The starting design was a 77-residue minibinder, modelled against an mRNA interferase from Deinococcus with its third and fourth helices lying on the target. All structures and effects described here came from computational prediction rather than measurement.

Target sequence: MKLVRRGDIWLINYRPDGREGEAAQVHPGVIVSNNANNAGAHLLMTVPLTSNVERVYVTNVILPNQRTGLDHDSKAQVEAMRAAHASRLIKRLGHVPDDLMAELDGKLRMHLGL

Starting binder sequence: MSEEIKRKVNDFLDRVLGKELSPEEFMKEFKSFSEETQAEILVKAYYLSDFGKADEEDMELFQKGADWHGEEQAKKQ

Folding the sequences together gives this model.
């Protein structure tokens, strides 16, 4: 069992068997489900990342590599949040610091109408 | 991550990008690496793909590796 905490950044295999000709579905995500869920559940809620930071939308959060443990600056895309089974987690890449996590929390609440 | 693992990862991925491995050869060699090396290959493969350095053929191989890696992880539970 992997130890999974809210705010951790993992490389995730979101869809191991894509449709024929579909692009690869392995990319990082931030764990955003609560830690009670994460400790016992098989299903996690995640916000995907991309290192393409050329355009940043209102629902995005910039994650600088120096502060997260990532190899490159990235953006978390709240609008693309998706579930992932815990068995799909490949490797922990880093962690989102508290101030950026608070920004991400705000974007989650806004996007979800809470 | 050790310098040895980093060198193995870079060498393997250079050969993949250079089209030096058939799909069968890719999987045989990928399976031969340690779990740690396999994970590092998948991390760097992600960045190669995200930065446009890997074509669709390469990305299909990386996905096969990721799928197999996940299946092996499940067996160890």
């Amino acid at each position: 069992m992997k130890l999974v905490r809210r705010g951790d950044i993992w490389l995730i295999n979101y869809r191991p068997d894509g449709r024929e000709g579909e692009a690869a579905q392995v990319h990082p995500g931030v764990i955003v489900s609560n830690n009670a869920n994460n400790a016992g559940a098989h299903l996690l809620m995640t916000v995907p990342l991309t290192s393409n930071v050329e355009r940043v939308y209102v629902t995005n959060v910039i994650l600088p590599n120096q502060r997260t443990g990532l190899d490159h600056d990235s953006k978390a895309q709240v609008e693309a949040m998706r579930a992932a089974h815990a068995s799909r987690l490949i490797k922990r890449l880093g962690h989102v610091p508290d101030d950026l996590m608070a920004e991400l929390d705000g974007k989650l609440r806004m996007h979800l109408g809470l | 991550m050790s310098e040895e693992i980093k060198r193995k990862v870079n060498d393997f991925l250079d050969r993949v990008l250079g089209k030096e491995l058939s799909p069968e050869e890719f999987m045989k060699e990928f399976k031969s690496f340690s779990e740690e090396t396999q994970a590092e290959i998948l991390v760097k493969a992600y960045y190669l793909s995200d930065f446009g350095k890997a074509d669709e053929e390469d990305m299909e191989l990386f996905q096969k590796g990721a799928d197999w890696h996940g299946e092996e992880q499940a067996k160890k539970q």

Helix 3 set L42, V43 and Y46 against a largely nonpolar strand surface formed by the target's L11, P28, I90 and L93. At one end of this helix, E40 paired with the target's K91. At the other, Y47, D50 and F51 met the loops carrying the target's S51, D71 and H72. Helix 4 gathered Q63, A66 and D67 around the target's N13.

## Mutant 1: L42I

In helix 3, L42 rested against the target's I90. After L42I, predicted binding deteriorated. The isoleucine kept that contact and also reached the target's L11, while the binder's Y47 lost its hydrogen bond to the target's D71 backbone. Branching close to the backbone may have suited this helical site less well than leucine did.

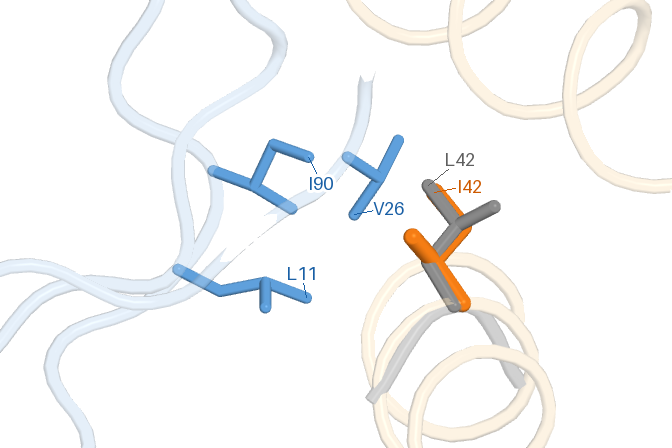
L42I near the target's L11, V26 and I90, with the old side chain gray, the new one orange and target residues blue. Each close-up shows one of several predicted models, with close polar atoms joined by dashes; some don't hold up in repeat predictions, and the text doesn't count them.

## Mutant 2: E40D and Q73H

E40 lay along the target's K91 and formed a salt bridge with it, while Q73 in helix 4 only grazed the target's K2. With E40D and Q73H together, modelled binding was essentially unaffected. Aspartate kept the salt bridge without the packing, and histidine found no lasting partner. Retaining the charge pair was probably enough, but the starting design stayed the best so far.

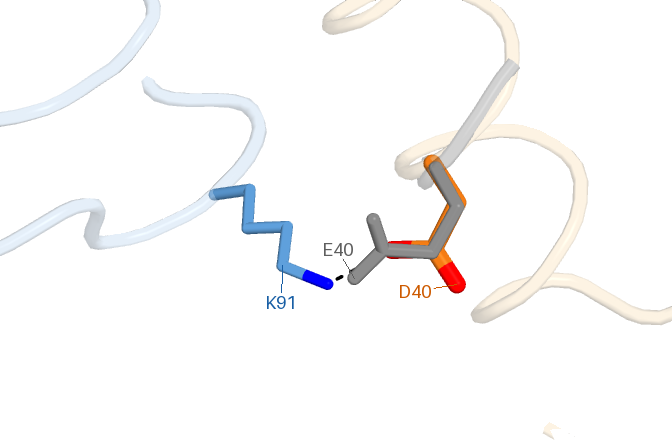
E40D beside the target's K91.

## Mutant 3: D67E

D67 in helix 4 hydrogen-bonded to the target's N13. Carrying D67E, the binder was predicted to bind about as before, and the substitution was not kept. The longer glutamate merely brushed the target's N13 and A24, and the binder's Y47 again lost its bond to the target's D71. Neither hydrogen bond seemed indispensable in this setting.

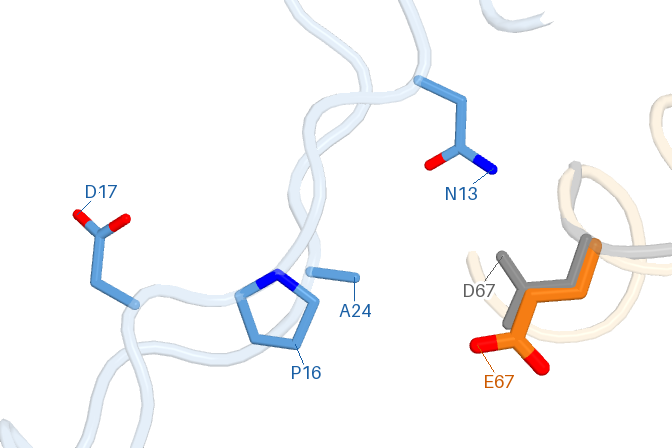
D67E with the target's N13, P16, D17 and A24.

## Mutant 4: Q63E

Q63, one turn earlier, also hydrogen-bonded to the target's N13. Introducing Q63E was a large setback for predicted binding. The glutamate lay against the target's Q25 instead, and the binder's D67 let go of N13 too, although the A66 backbone gained a bond to it. A glutamine amide can donate hydrogen bonds and a carboxylate cannot, so the loss of a donor, with a new negative charge near D67, plausibly upset this polar cluster.

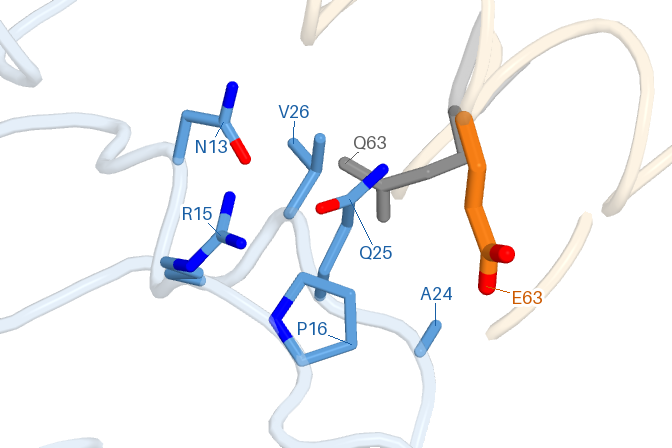
Q63E among the target's N13, R15, A24, Q25 and V26.

## Mutant 5: L42K

This substitution replaced the leucine that leaned on the target's I90 with lysine. Upon L42K, the complex was predicted to form far less readily. No reliable placement of the binder emerged, so new contacts could not be read. The likely cause was the cost of burying a charge against a nonpolar surface.

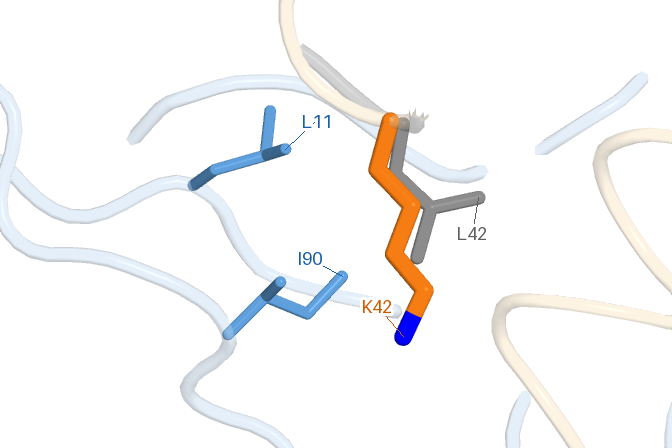
L42K with the target's L11 and I90.

## Mutant 6: D67G

Glycine removed the side chain through which D67 bonded to the target's N13. D67G appeared to impair modelled binding. The glycine made only glancing contact with the target's N13 and P16. Since glutamate had also lost the bond and been tolerated, the penalty more likely came from losing the negative charge or from glycine loosening helix 4.

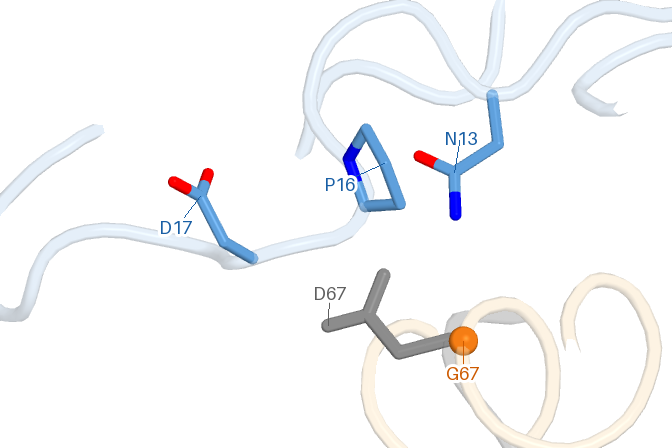
D67G near the target's N13, P16 and D17.

## Mutant 7: A66W

The small A66 of helix 4 sat against the target's N13. Predicted binding deteriorated after A66W. Tryptophan reached the target's A24 and V26, its backbone bonded to N13, and the binder's Q73 picked up the target's K2 and S87. However, the binder's Q63, Y47 and D50 lost hydrogen bonds to the target's N13, D71 backbone and S51 backbone, respectively. The bulky ring seems to have gained its contacts by shifting both helices.

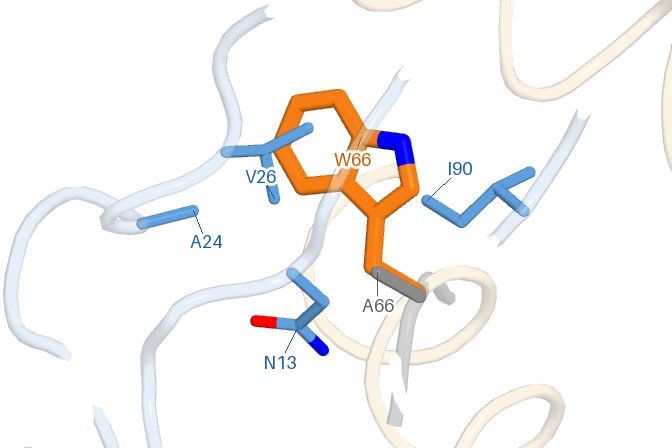
A66W with the target's N13, A24, V26 and I90.

## Mutant 8: Y47K and Q63T

Y47 lay against the target's D71 and H72 and bonded to the D71 backbone, while Q63 bonded to the target's N13. With Y47K and Q63T, computed binding suffered. Lysine formed a salt bridge with D71 but lacked the H72 contact, and threonine touched the target's A24 in place of N13. The new charge pair apparently could not make up for the losses, though either substitution might have been responsible.

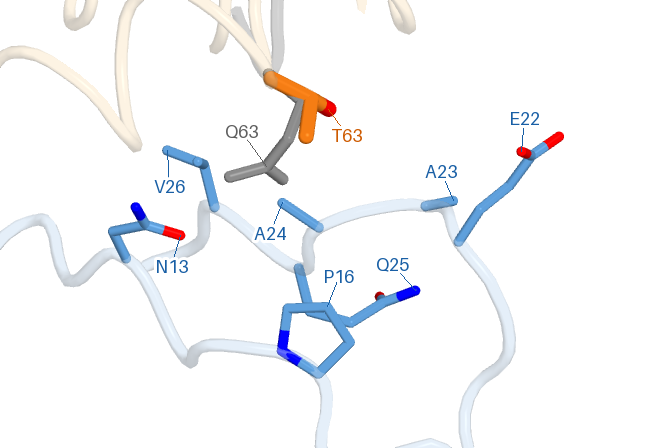
Q63T near the target's N13, A23, A24, Q25 and V26.

## Mutant 9: Y46M

The ring of Y46 in helix 3 covered the target's L11, H27 and P28. With Y46M, the binder was expected to bind less readily. Methionine kept L11 and P28 but not H27. The binder's V43 also came away from the target's K91, and D50 lost a hydrogen bond to the target's S51. A slim, flexible chain probably filled this site less well than a broad ring.

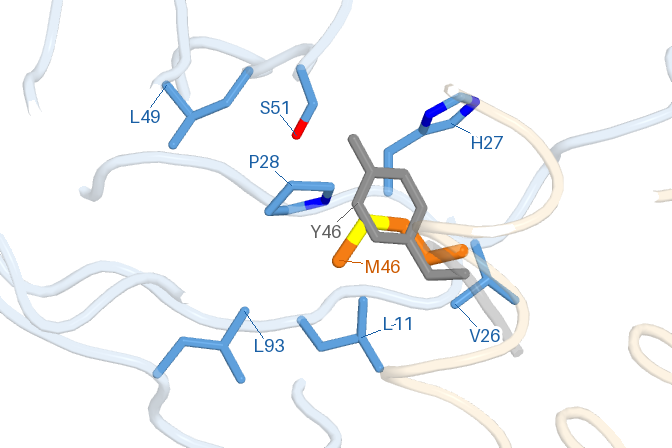
Y46M with the target's L11, H27, P28 and S51.

## Mutant 10: E40P and D67Q

E40 supplied the salt bridge to the target's K91, and D67 a hydrogen bond to the target's N13. Together, E40P and D67Q were a severe setback for modelled binding. Proline scarcely reached K91, glutamine bonded to the target's R15 instead, and the binder's Y47 lost its hold on the target's D71. Two acidic groups had gone, and proline may have distorted helix 3, but these effects could not be separated.

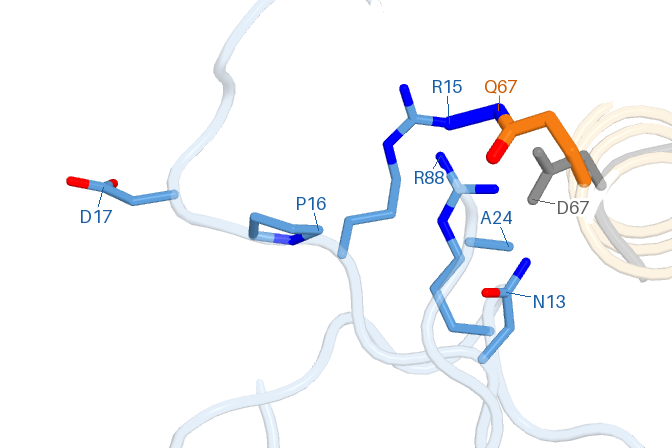
D67Q among the target's N13, R15, P16 and R88.

## Mutant 11: E56L and E60K

Neither E56 nor E60, both early in helix 4, made consistent contact with the target. Upon E56L and E60K, the complex was predicted to form more readily, and this became the best design so far, with both substitutions carried forward.

Each new side chain only skimmed the target's A23, so direct contacts did not explain the gain. Removing two negative charges may have eased repulsion from the target's nearby E22, or helped helix 4 settle, and neither substitution could be credited alone. The bond from the binder's Y47 to the target's D71 was lost here too, making it a poor guide to outcome.

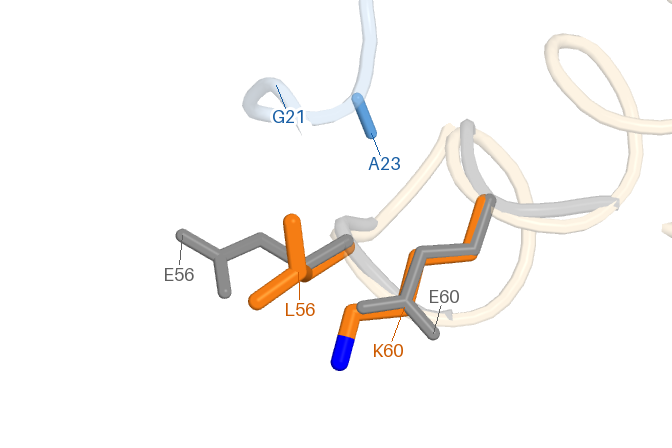
E56L and E60K near the target's G21 and A23.

## Mutant 12: D67E

In the best design so far, D67 bonded to the target's N13 and now also lay against R15 in a salt bridge. On this background, D67E appeared to impair predicted binding. Glutamate again only brushed the target's N13 and A24, and the binder's Q63 lost its contact with R15 and its bond to the target's Q25 backbone. A substitution that had been neutral was now costly, probably because the shorter aspartate had acquired a charge pair that depended on its exact reach.

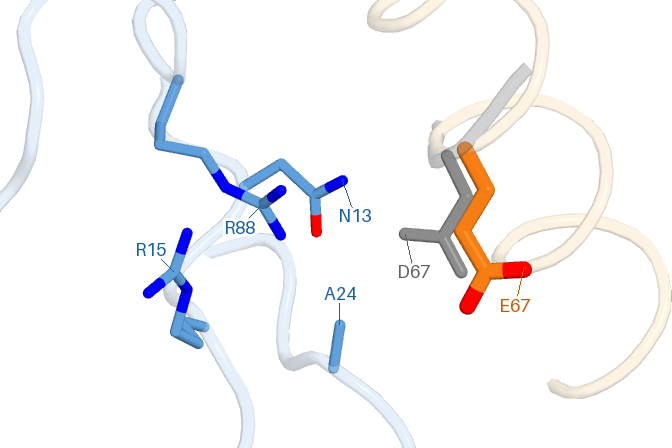
D67E with the target's N13, R15, A24 and R88.

## Mutant 13: Y46D and F51Y

Y46 covered the target's L11, H27 and P28, and F51, further along helix 3, touched the target's S51 and H72. After Y46D and F51Y, computed binding deteriorated sharply, and the binder could not be placed with confidence. Exchanging a large ring for a short acid on a mostly nonpolar patch was the likelier cause, although the hydroxyl added at position 51 was never tested alone.

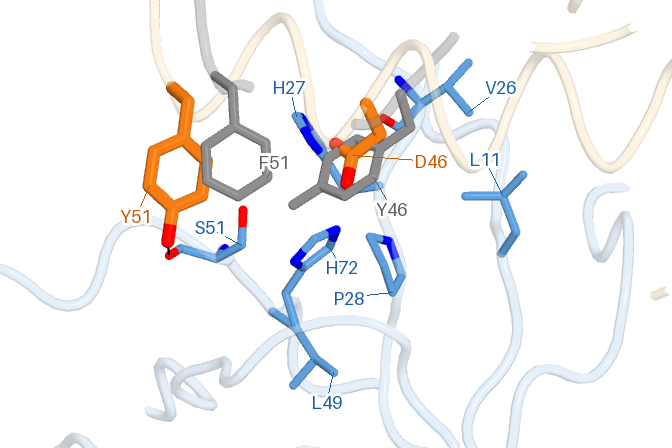
Y46D and F51Y with the target's L11, H27, P28, S51 and H72.

## Mutant 14: L42K and F51E

L42 contacted the target's I90, and F51 the target's S51 and H72. With L42K and F51E, predicted binding suffered badly, and again no dependable arrangement of the complex emerged. L42K alone had done the same to the starting design, so it could account for the result, leaving the effect of F51E unknown.

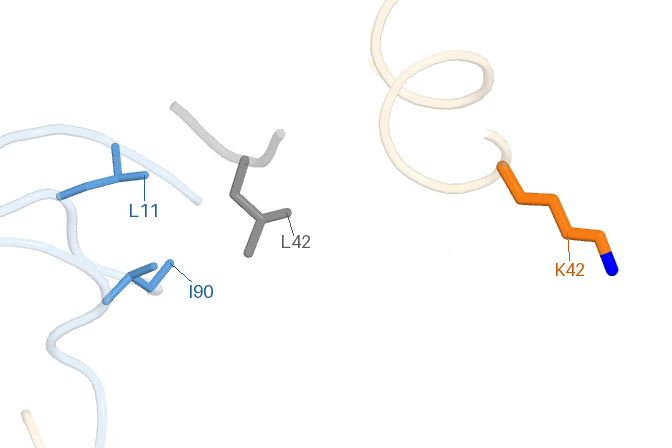
L42K near the target's L11 and I90, with the mutant laid onto the earlier design's pose.

## Mutant 15: E40R and D67G

E40 was paired with the target's K91, and D67 with the target's R15 and N13. Carrying E40R and D67G, the binder was predicted to bind far less readily. Arginine put a positive charge close to K91, glycine retained only a slight touch on N13, and the binder's Q63 drew away from R15. Both salt bridges were gone. D67G had already been unfavorable alone, and charge repulsion probably added to the cost.

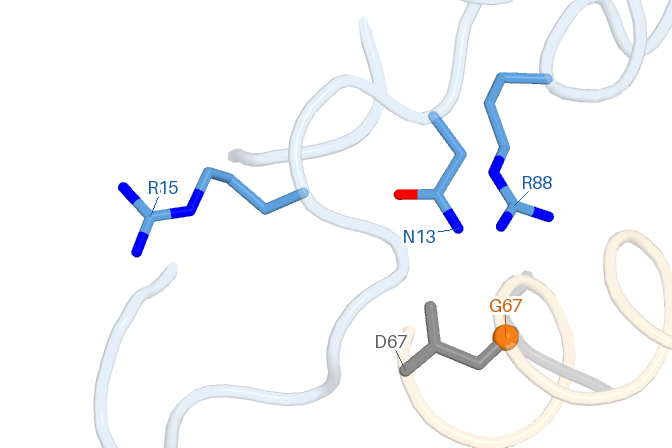
D67G with the target's N13, R15 and R88.

## Mutant 16: G70S

G70, one turn beyond D67 in helix 4, had no persistent contact with the target. Introducing G70S improved modelled binding, and the mutant became the best design so far.

Serine hydrogen-bonded to the target's N13, as the binder's A66 backbone now did too. On helix 3, D50 gained a bond to the target's H72, and Y47 recovered its bond to the target's D71 backbone. A small hydroxyl apparently extended the network around N13 without crowding it, and replacing glycine may also have steadied the helix.

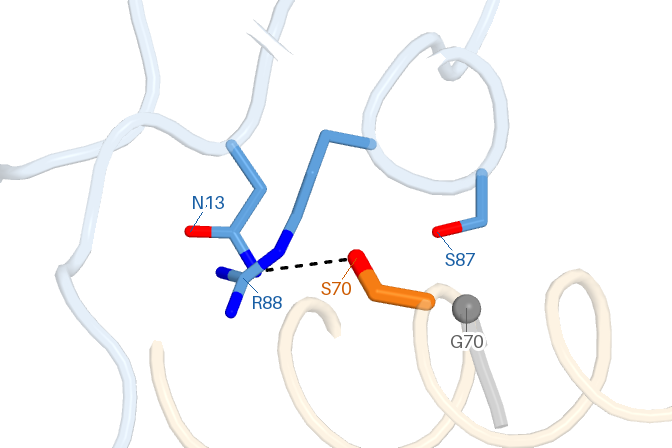
G70S beside the target's N13, S87 and R88.

## Mutant 17: Y46I and Y47I

Y46 still covered the target's L11, H27 and P28, while Y47 rested on the target's D71 and bonded to its backbone. Upon Y46I and Y47I, the complex was expected to form less readily. I46 touched the target's L11 and V26 but missed H27 and P28, and I47 met D71 without a hydrogen bond. The binder's Q77 also lost a bond to the target's H42. As with Y46M, nonpolar character seemed insufficient without the ring's reach, though the two substitutions were not separated.

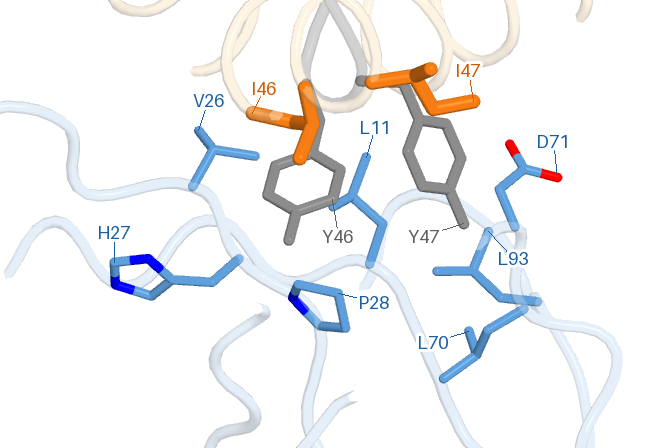
Y46I and Y47I with the target's L11, V26, H27, P28 and D71.

## What the target favored

The best design overall was mutant 16, carrying E56L, E60K and G70S. Its interface was modelled with confidence, and its predicted binding was far better than that of the starting design.

Final binder sequence: MSEEIKRKVNDFLDRVLGKELSPEEFMKEFKSFSEETQAEILVKAYYLSDFGKADLEDMKLFQKGADWHSEEQAKKQ

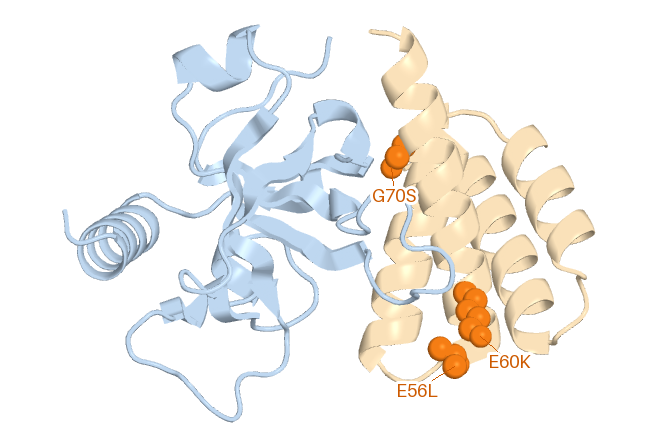
The final complex, with the target pale blue, the binder pale orange and the side chains that differ from the start as orange spheres.

On helix 3, the predictions favored leucine at 42 against the target's I90 and tyrosine at 46 across its L11, H27 and P28, with the unvaried V43 alongside. They also favored an acid at 40 facing the target's K91. Y47, D50 and F51 held the target's S51, D71 and H72 loops, though none was varied alone.

On helix 4, they favored a close-fitting polar cluster around the target's N13: a neutral amide at 63, a small residue at 66, aspartate at 67, which also paired with the target's R15, and serine at 70. Leucine at 56 and lysine at 60 were preferred, as a pair, to two glutamates.

The predictions argued against charges at the nonpolar positions 42 and 46, an acid at 63, bulk at 66 and glycine at 67. Proline and arginine at 40 also looked best avoided, although each was tried only with another substitution.